Editing an antibody Fv against a Hoylesella DUF4177 domain-containing protein

The starting design is an antibody Fv that lays its CDR-H3 loop along a strand of its target, a DUF4177 domain-containing protein from Hoylesella. All structures and outcomes here are computed predictions, plausible but untested by experiment.

Target sequence: MQQKVITIAKRFQAVDQYYLNLDSITKDINDKGWIIKQIISTSFEHQPFGQEARYPVLAVTLLIEHP

Starting design: VH: EVQLVESGGGVVQPGGSLRLSCVASGFDFEFTDMNWVRQAPGKGLEWVAFVRLDGKTKYYAESVRGRFTISRDDSKNTVFLQMDSLRPEDTAIYYCAKLPPVGGWFLVETERDHWGQGTLVTVSS VL: QSALTQPASVSGSPGQSITISCTGTTSNIGGGNYVSWYQQHPGKAPKAIIFDNRLRPSGISNRFSGSKFGNTASLTISGLQAEDEADYYCAAHLGSSRLLFGGGTKVTVL

Co-folded model of the target and the binder:
Amino acid sequence: MQQKVITIAKRFQAVDQYYLNLDSITKDINDKGWIIKQIISTSFEHQPFGQEARYPVLAVTLLIEHP
Amino acid sequence: EVQLVESGGGVVQPGGSLRLSCVASGFDFEFTDMNWVRQAPGKGLEWVAFVRLDGKTKYYAESVRGRFTISRDDSKNTVFLQMDSLRPEDTAIYYCAKLPPVGGWFLVETERDHWGQGTLVTVSS
Amino acid sequence: QSALTQPASVSGSPGQSITISCTGTTSNIGGGNYVSWYQQHPGKAPKAIIFDNRLRPSGISNRFSGSKFGNTASLTISGLQAEDEADYYCAAHLGSSRLLFGGGTKVTVL
């Protein structure tokens, strides 16, 4: 049994959906033999990383486990 | 440290085949989409092929469609380019790359691009 | 074959600003697709200096800025320095996965 923590993100191209929807990435994770055990945190960043304004970024930190 | 190491380049006659390999390390390869980009001597960059992290979703440049096949083996952290029916105009340095993500979900650690050193393919009679 | 048009060369003196254009069509640059820019020094692999039209990867100087208007993307290098002498390529992201490069621009620092 192996565990790891990953942080995934989505950069929105417009302000048309800020829903937390993990369906596609959950499928990708499960298809590789991993199970999402916990959503450790979520963050929503409006401010740019070290530069001019960017589209909003939603980041999700997950505990995943490979049985 | 991220590394991408290409191999399998060489000299081949027109109509021949080669298989390129690119071994990755230093990032979560299994959750990263991969690309091949080529550059003919003295010429510009040309995107060649893409494979999604699922190993199933693939796209090709029109110039190589039907002749080249991209694939990946996540257990070996390796992406491949099978090149068949090679032509002189396929002569180039072939780079393996992870490129900045566009759309969809991506691993935060892999937002920055990384390229290998390239492997030379020469198609001549 | 490139569908994106860049000037073959651009030159400037140290400390000046230069701008490289990248012109396409409504089906690539003008179609809401993202543009990236790559810098390539002789004998080295390219590296991204701009993605998502105007964003800089970590470690890229703020002297590099990108913009997009209509069917044209632009890369501006301010405070031109000798190490900026390189080839520069724009690329349009067609959908989520496909990429179309421009023909490249050689930047010369006088």
């Amino acid at each position: 049994m192996q565990q790891k923590v990953i942080t995934i993100a989505k950069r929105f191209q417009a302000v048309d959906q800020y829903y937390l929807n993990l369906d596609s990435i959950t499928k990708d994770i499960n298809d590789k033999g991993w199970i999402i055990k916990q959503i450790i945190s979520t963050s929503f960043e409006h401010q740019p990383f070290g530069q001019e304004a960017r589209y909003p970024v939603l980041a999700v930190t997950l505990l995943i486990e490979h049985p | 440290e991220v590394q991408l190491v290409e191999s399998g380049g060489g000299v081949v006659q027109p109509g021949g085949s080669l298989r390129l390999s690119c071994v990755a390390s230093g990032f979560d390869f299994e959750f990263t989409d991969m690309n091949w980009v080529r550059q003919a001597p003295g010429k510009g960059l040309e995107w060649v092929a893409f494979v999604r992290l699922d190993g199933k979703t693939k796209y090709y440049a029109e110039s190589v469609r039907g002749r080249f096949t991209i694939s990946r083996d996540d257990s070996k952290n390796t992406v491949f380019l099978q090149m068949d029916s090679l032509r002189p105009e396929d002569t180039a340095i072939y780079y393996c790359a992870k490129l900045p993500p566009v759309g969809g979900w991506f691993l935060v650690e892999t937002e920055r691009d990384h390229w290998g050193q390239g492997t030379l393919v020469t198609v001549s009679s | 074959q490139s569908a994106l048009t860049q000037p073959a060369s651009v030159s400037g003196s140290p400390g000046q600003s230069i701008t490289i254009s990248c012109t396409g069509t409504t089906s690539n640059i003008g179609g809401g697709n993202y543009v990236s820019w790559y810098q390539q020094h002789p004998g080295k692999a390219p590296k991204a200096i701009i993605f998502d039209n105007r964003l800089r990867p970590s470690g890229i100087s703020n002297r590099f800025s990108g913009s997009k208007f209509g069917n044209t993307a632009s890369l501006t290098i301010s405070g031109l320095q000798a190490e900026d002498e390189a080839d520069y390529y724009c690329a349009a992201h067609l959908g989520s996965s496909r990429l179309l490069f421009g023909g490249g621009t050689k930047v010369t620092v006088l």

Numbering is sequential along each chain, and binder residues are marked VH or VL. VH Phe106 and Val108 form backbone hydrogen bonds with target Ala9 and Thr7, while VH Trp105, Leu107 and Phe31 cover largely hydrophobic surfaces. Salt bridges join VH Asp28 and Glu30 to target Lys4, VH Arg52 to target Asp28, and VH Asp74 to target Lys32. VH Glu111 and VL Asp52 both pair with target Arg11. Each candidate is compared with the template, the best design so far.

What does VL Arg54Lys do in CDR-L2? It leaves predicted stability about the same, so the template stays. Arginine hydrogen-bonds to the backbone of target Ala53. Lysine instead forms a salt bridge and a backbone hydrogen bond with target Glu52 and touches target Arg54, apparently an even trade.

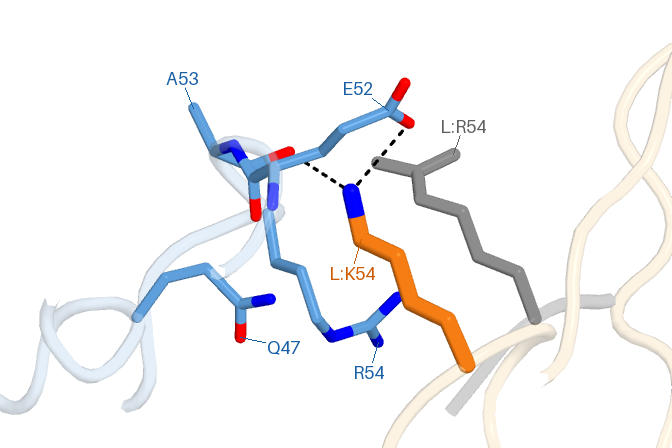
VL Arg54Lys near target Glu52, Ala53 and Arg54, with the old side chain gray, the new one orange and target residues blue. The close-ups each come from a single predicted structure, whose polar contacts are dashed; the text follows the consensus of the predictions, so the two can differ.

How does VH Glu30Gln + VH Phe106Tyr fare? The pair is predicted to stabilize the complex and enters the template. In CDR-H1, glutamine gives up the salt bridge to target Lys4, keeps its hold on target Lys32 and gains a hydrogen bond to target Trp34. In CDR-H3, tyrosine preserves the backbone bond to target Ala9. The edits arrive together, so neither can take the credit alone.

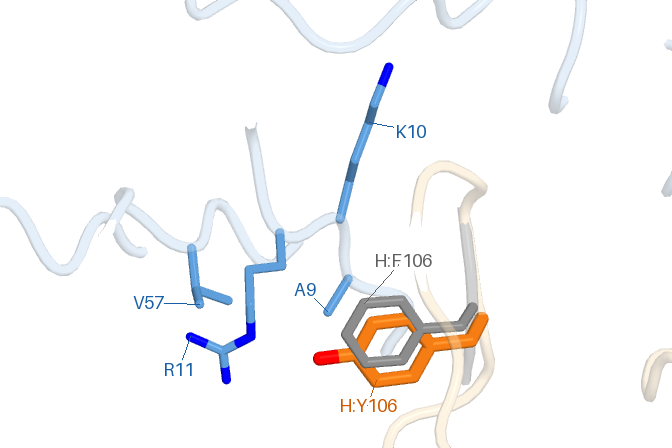
VH Phe106Tyr beside target Ala9, Lys10, Arg11 and Val57.

What follows from VL Tyr34Trp in CDR-L1? Predicted stability holds level, and the edit is set aside. Tyrosine rests against target Gln13 and Tyr55. The larger indole also reaches target Arg11, with no evident benefit.

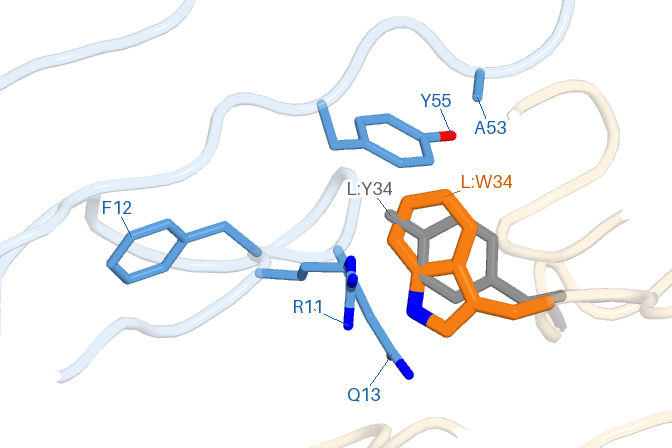
VL Tyr34Trp with target Arg11, Gln13 and Tyr55.

How does the complex respond to VH Val102Tyr? The edit is predicted to be neutral and is not kept. Although this position is in CDR-H3, neither side chain makes lasting contact with the target, which probably explains the indifference.

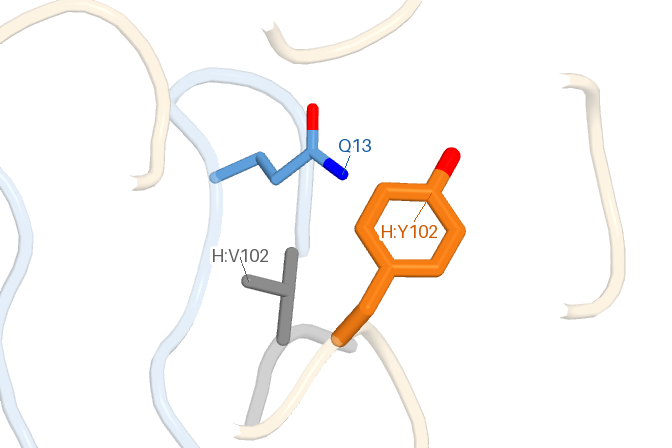
VH Val102Tyr shown with target Gln13.

What about VL Tyr34Leu? This candidate is predicted neither to stabilize nor to destabilize the complex, and tyrosine stays. Leucine only grazes target Gln13 and loses target Tyr55, suggesting that the ring's contacts contribute little in this template.

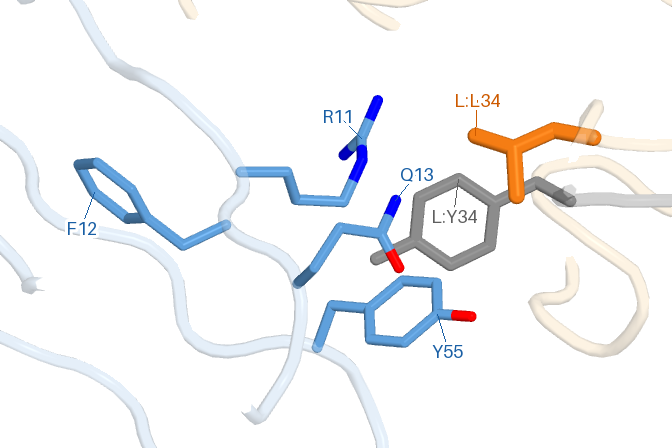
VL Tyr34Leu near target Gln13 and Tyr55.

What is the effect of VL Asp52Tyr in CDR-L2? It is predicted to stabilize the complex and is carried forward. The salt bridge to target Arg11 gives way to a ring lying against target Arg11 and Tyr55. Nearby, VL Leu55 gains contact with target Tyr55, and VL Tyr34 hydrogen-bonds to target Gln13. Since VH Glu111 already offers the arginine a countercharge, aromatic cover may be worth more than another acid.

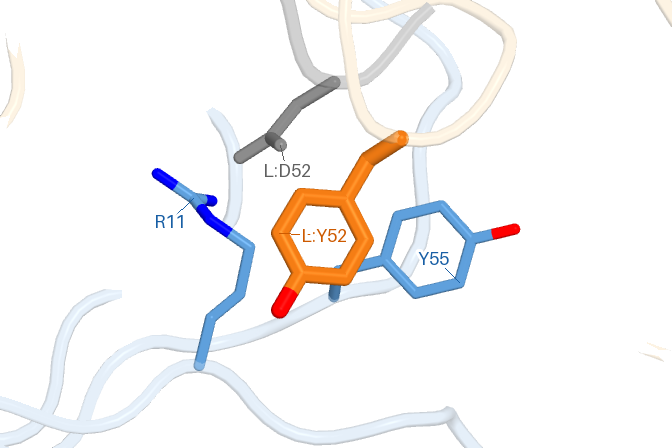
VL Asp52Tyr beside target Arg11 and Tyr55.

Where does VH Tyr106Thr lead? It is predicted to destabilize the complex, so the template keeps tyrosine. The backbone bond to target Ala9 survives, but the short, branched threonine no longer lies against target Ala9 and Lys10. VL Leu55 also loses its contacts with target Arg11 and Tyr55. Backbone pairing seems to be only part of this position's job.

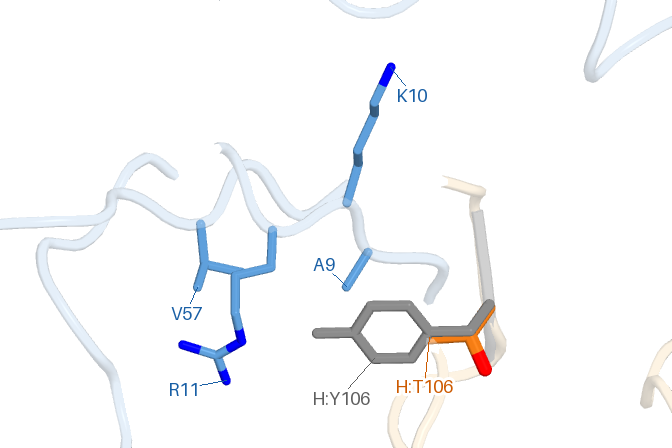
VH Tyr106Thr with target Ala9, Lys10 and Arg11.

What happens with VH Leu107Asn? The edit is predicted to destabilize the complex greatly and is dropped. Leucine sits against target Ile6, whereas asparagine merely brushes target Ile6, Thr7 and Ile8. A polar amide is probably a poor partner for this greasy stretch of strand, where it would shed water without gaining hydrogen bonds.

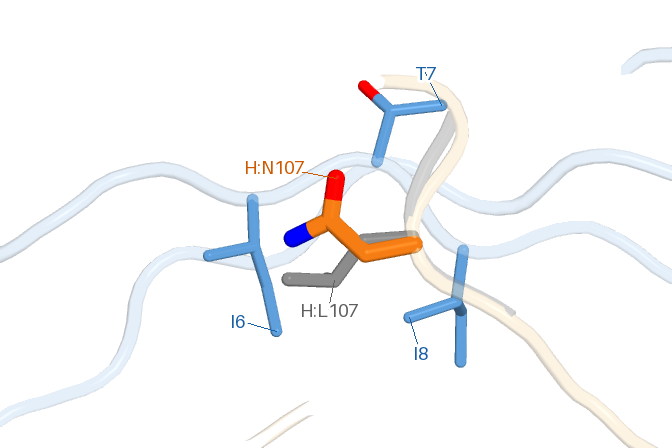
VH Leu107Asn alongside target Ile6, Thr7 and Ile8.

How does VL Tyr34Arg compare with the template? This candidate is predicted to stabilize the complex and becomes the new template. Arginine still leans on target Gln13, though it loses tyrosine's hydrogen bond there and the contact with target Tyr55. The gains lie nearby: VL Gly32 forms a backbone hydrogen bond with target Gln13, and VL Tyr52 bonds to the backbone of target Arg11 and touches target Phe12. The benefit may therefore come from how the neighbours settle.

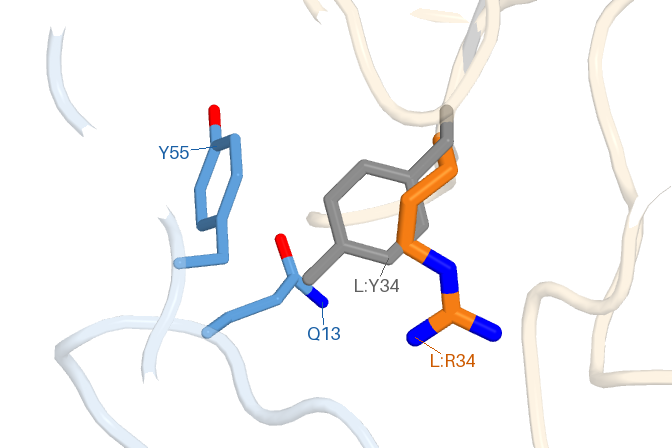
VL Tyr34Arg near target Gln13 and Tyr55.

What comes of VH Val102Ala + VH Trp105Tyr? Together they are predicted to destabilize the complex, and neither is kept. VH position 102 has no steady target contact before or after. Like tryptophan, tyrosine meets target Ile8, Ile25 and Asp28 and hydrogen-bonds to that aspartate. VL Tyr52 loses touch with target Phe12 and Gln13, but the edited residues' own contacts do not explain the result.

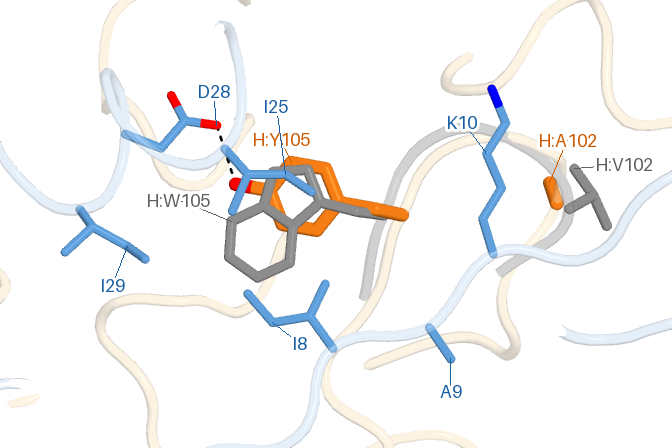
VH Val102Ala + VH Trp105Tyr with target Ile8, Ile25 and Asp28.

And VH Gln30Ile + VH Trp105Tyr? This pair is also predicted to destabilize the complex, leaving the template unchanged. Isoleucine keeps the backbone bond to target Lys32 and rests against it, but cannot supply glutamine's hydrogen bond to target Trp34. Tyrosine again retains tryptophan's partners. Either edit could be responsible.

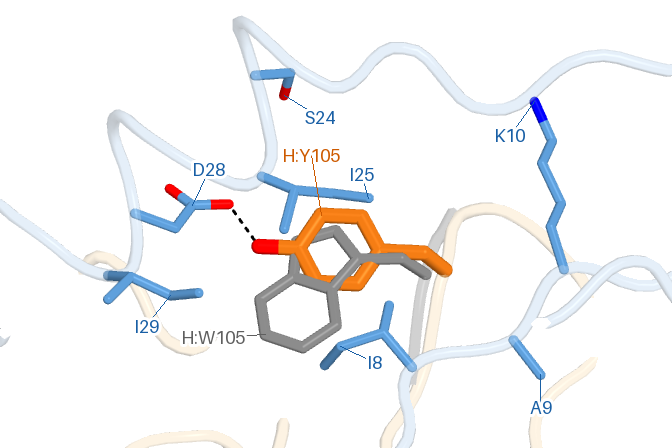
VH Trp105Tyr among target Ile8, Ile25 and Asp28.

What does VH Trp105Tyr + VL Phe51Lys bring? The candidate is predicted to destabilize the complex and is discarded. The framework phenylalanine only skims target Arg11, and lysine makes no steady contact. VL Gly32 and Tyr52 lose their hydrogen bonds to the target, though VL Arg34 gains one to target Gln13. VH Tyr105 keeps the same partners, yet every candidate carrying it falls behind. Its smaller ring may fill the space between strand and helix less well, but the edit is never tested alone.

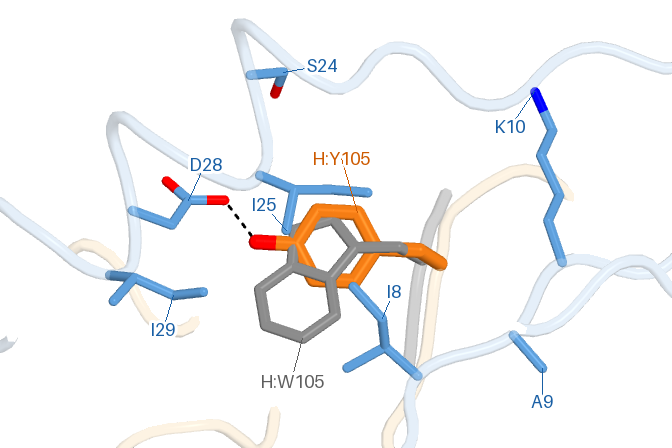
VH Trp105Tyr near target Ile8, Ile25, Asp28 and Ile29.

How does VH Gly104Ser + VH Tyr106Gly turn out? It is predicted to destabilize the complex severely and is not adopted. Serine, like the glycine it replaces, hardly reaches target Ala9 and Lys10. VH Gly106 keeps the backbone bond to target Ala9 but has no side chain to cover these residues. Lost packing and a looser loop are plausible causes, although a cost from serine cannot be excluded.

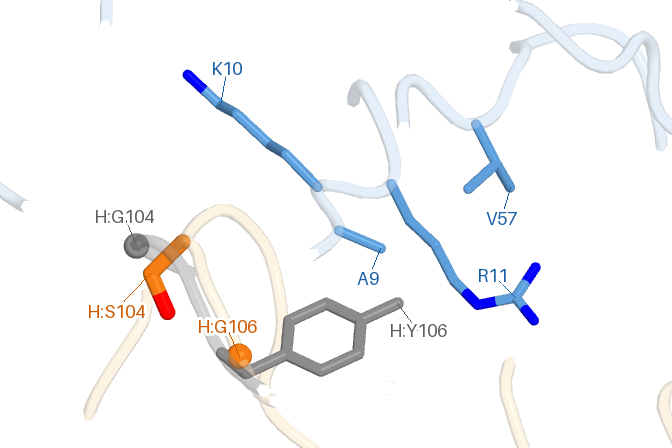
VH Gly104Ser + VH Tyr106Gly beside target Ala9 and Lys10.

What does VL Arg54Lys do in the present template? Predicted stability is essentially unchanged, and arginine stays. Both side chains now lie against target Tyr55, a role that either long, basic residue seems able to fill.

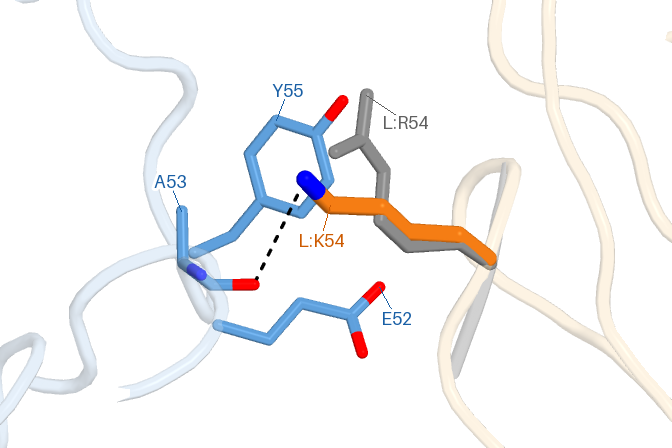
VL Arg54Lys with target Glu52, Ala53 and Tyr55.

What results from VL Tyr52Trp? No appreciable change in stability is predicted, so tyrosine remains. Tryptophan covers the same target residues, Arg11, Phe12, Gln13 and Tyr55, without the hydrogen bond to the arginine's backbone. Aromatic cover may be the main requirement, or the broader ring may offset the missing bond.

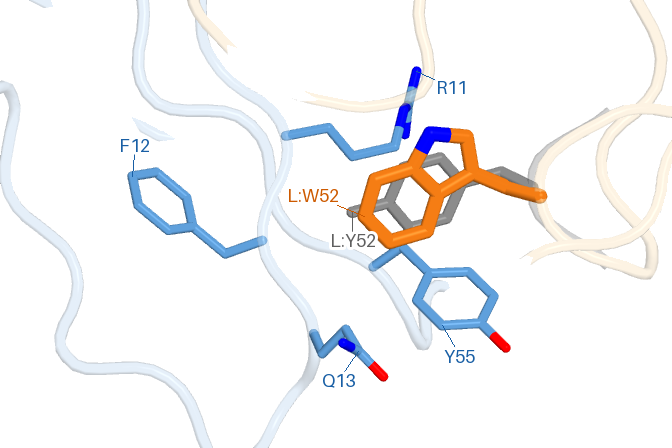
VL Tyr52Trp among target Arg11, Phe12, Gln13 and Tyr55.

How does VH Glu111Tyr affect the complex? It is predicted to destabilize it sharply, and glutamate is retained. The salt bridge to target Arg11 disappears, and tyrosine finds no lasting contact in return. With VL Asp52 already replaced, the edit removes the arginine's remaining acidic partner, which probably accounts for the large cost.

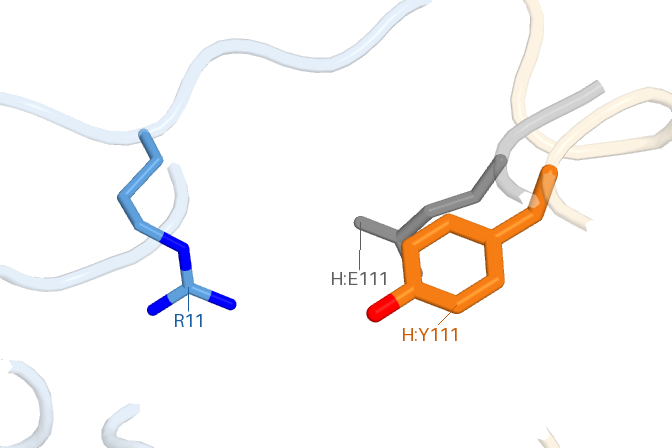
VH Glu111Tyr shown with target Arg11.

What about VH Leu53Ile in CDR-H2? The swap is predicted to be neutral and is not carried forward. Both isomers touch target Asp28 and make a backbone hydrogen bond to target Lys32, so the position of the branch seems unimportant.

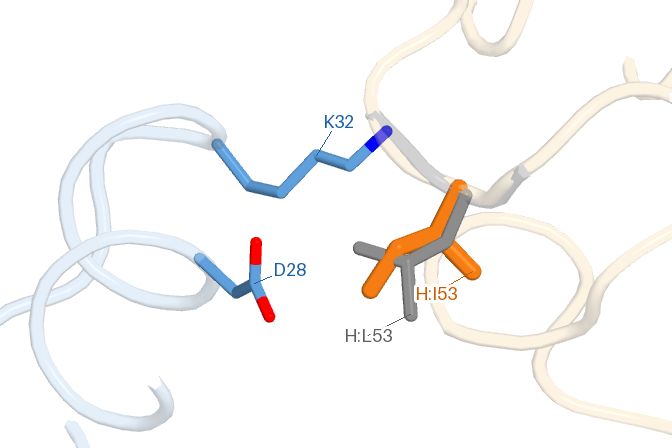
VH Leu53Ile beside target Asp28 and Lys32.

What is the outcome of VH Tyr106Met? It is predicted to destabilize the complex strongly, so tyrosine stays. Methionine keeps the backbone bond and contact with target Ala9 but loses target Lys10, while VL Tyr52 loses target Phe12. A flexible chain may be a poor substitute for a flat ring, though the contacts do not explain why it costs more than threonine.

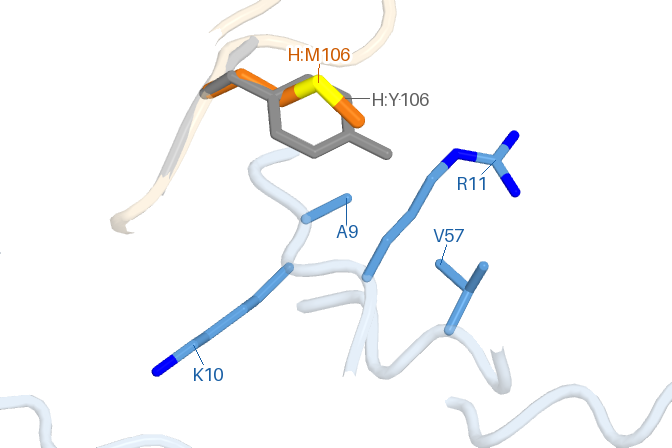
VH Tyr106Met near target Ala9, Lys10, Arg11 and Val57.

The best design overall carries VH Glu30Gln + VH Phe106Tyr + VL Tyr34Arg + VL Asp52Tyr. Its complex is predicted to be far more stable than the starting one, and its interface is modelled with confidence.

Final design: VH: EVQLVESGGGVVQPGGSLRLSCVASGFDFQFTDMNWVRQAPGKGLEWVAFVRLDGKTKYYAESVRGRFTISRDDSKNTVFLQMDSLRPEDTAIYYCAKLPPVGGWYLVETERDHWGQGTLVTVSS VL: QSALTQPASVSGSPGQSITISCTGTTSNIGGGNRVSWYQQHPGKAPKAIIFYNRLRPSGISNRFSGSKFGNTASLTISGLQAEDEADYYCAAHLGSSRLLFGGGTKVTVL

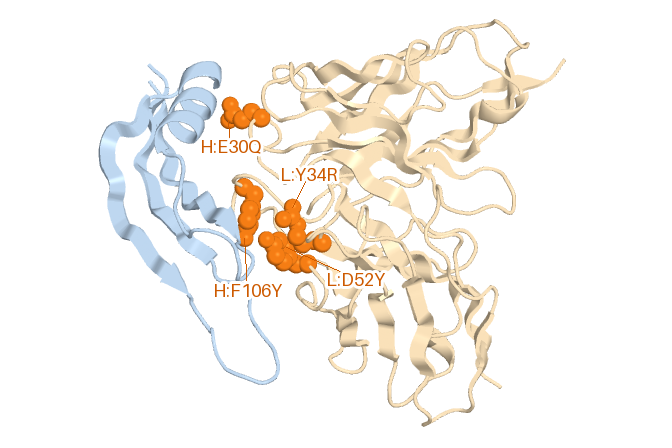
The whole final complex, with the target pale blue, the binder pale orange and side chains that differ from the start as orange spheres.

Against this target, the predictions favor a CDR-H3 that pairs its backbone with target Thr7 and Ala9 and presents an aromatic ring at VH 106, a hydrophobic side chain at VH 107 for target Ile6, and an acid at VH 111 for target Arg11. Tryptophan at VH 105 and glutamine at VH 30 look preferable, though only on evidence from combined edits. The contacts of VH Phe31 and the salt bridges to target Lys4, Asp28 and Lys32 from VH Asp28, Arg52 and Asp74 persist but go untested. Around target Arg11, Gln13 and Tyr55, the predictions favor tyrosine or tryptophan at VL 52 and arginine at VL 34, while VH 53, VH 102 and VL 54 tolerate the single edits tried. They argue against a small or flexible residue at VH 106, a polar one at VH 107, and leaving target Arg11 without a countercharge.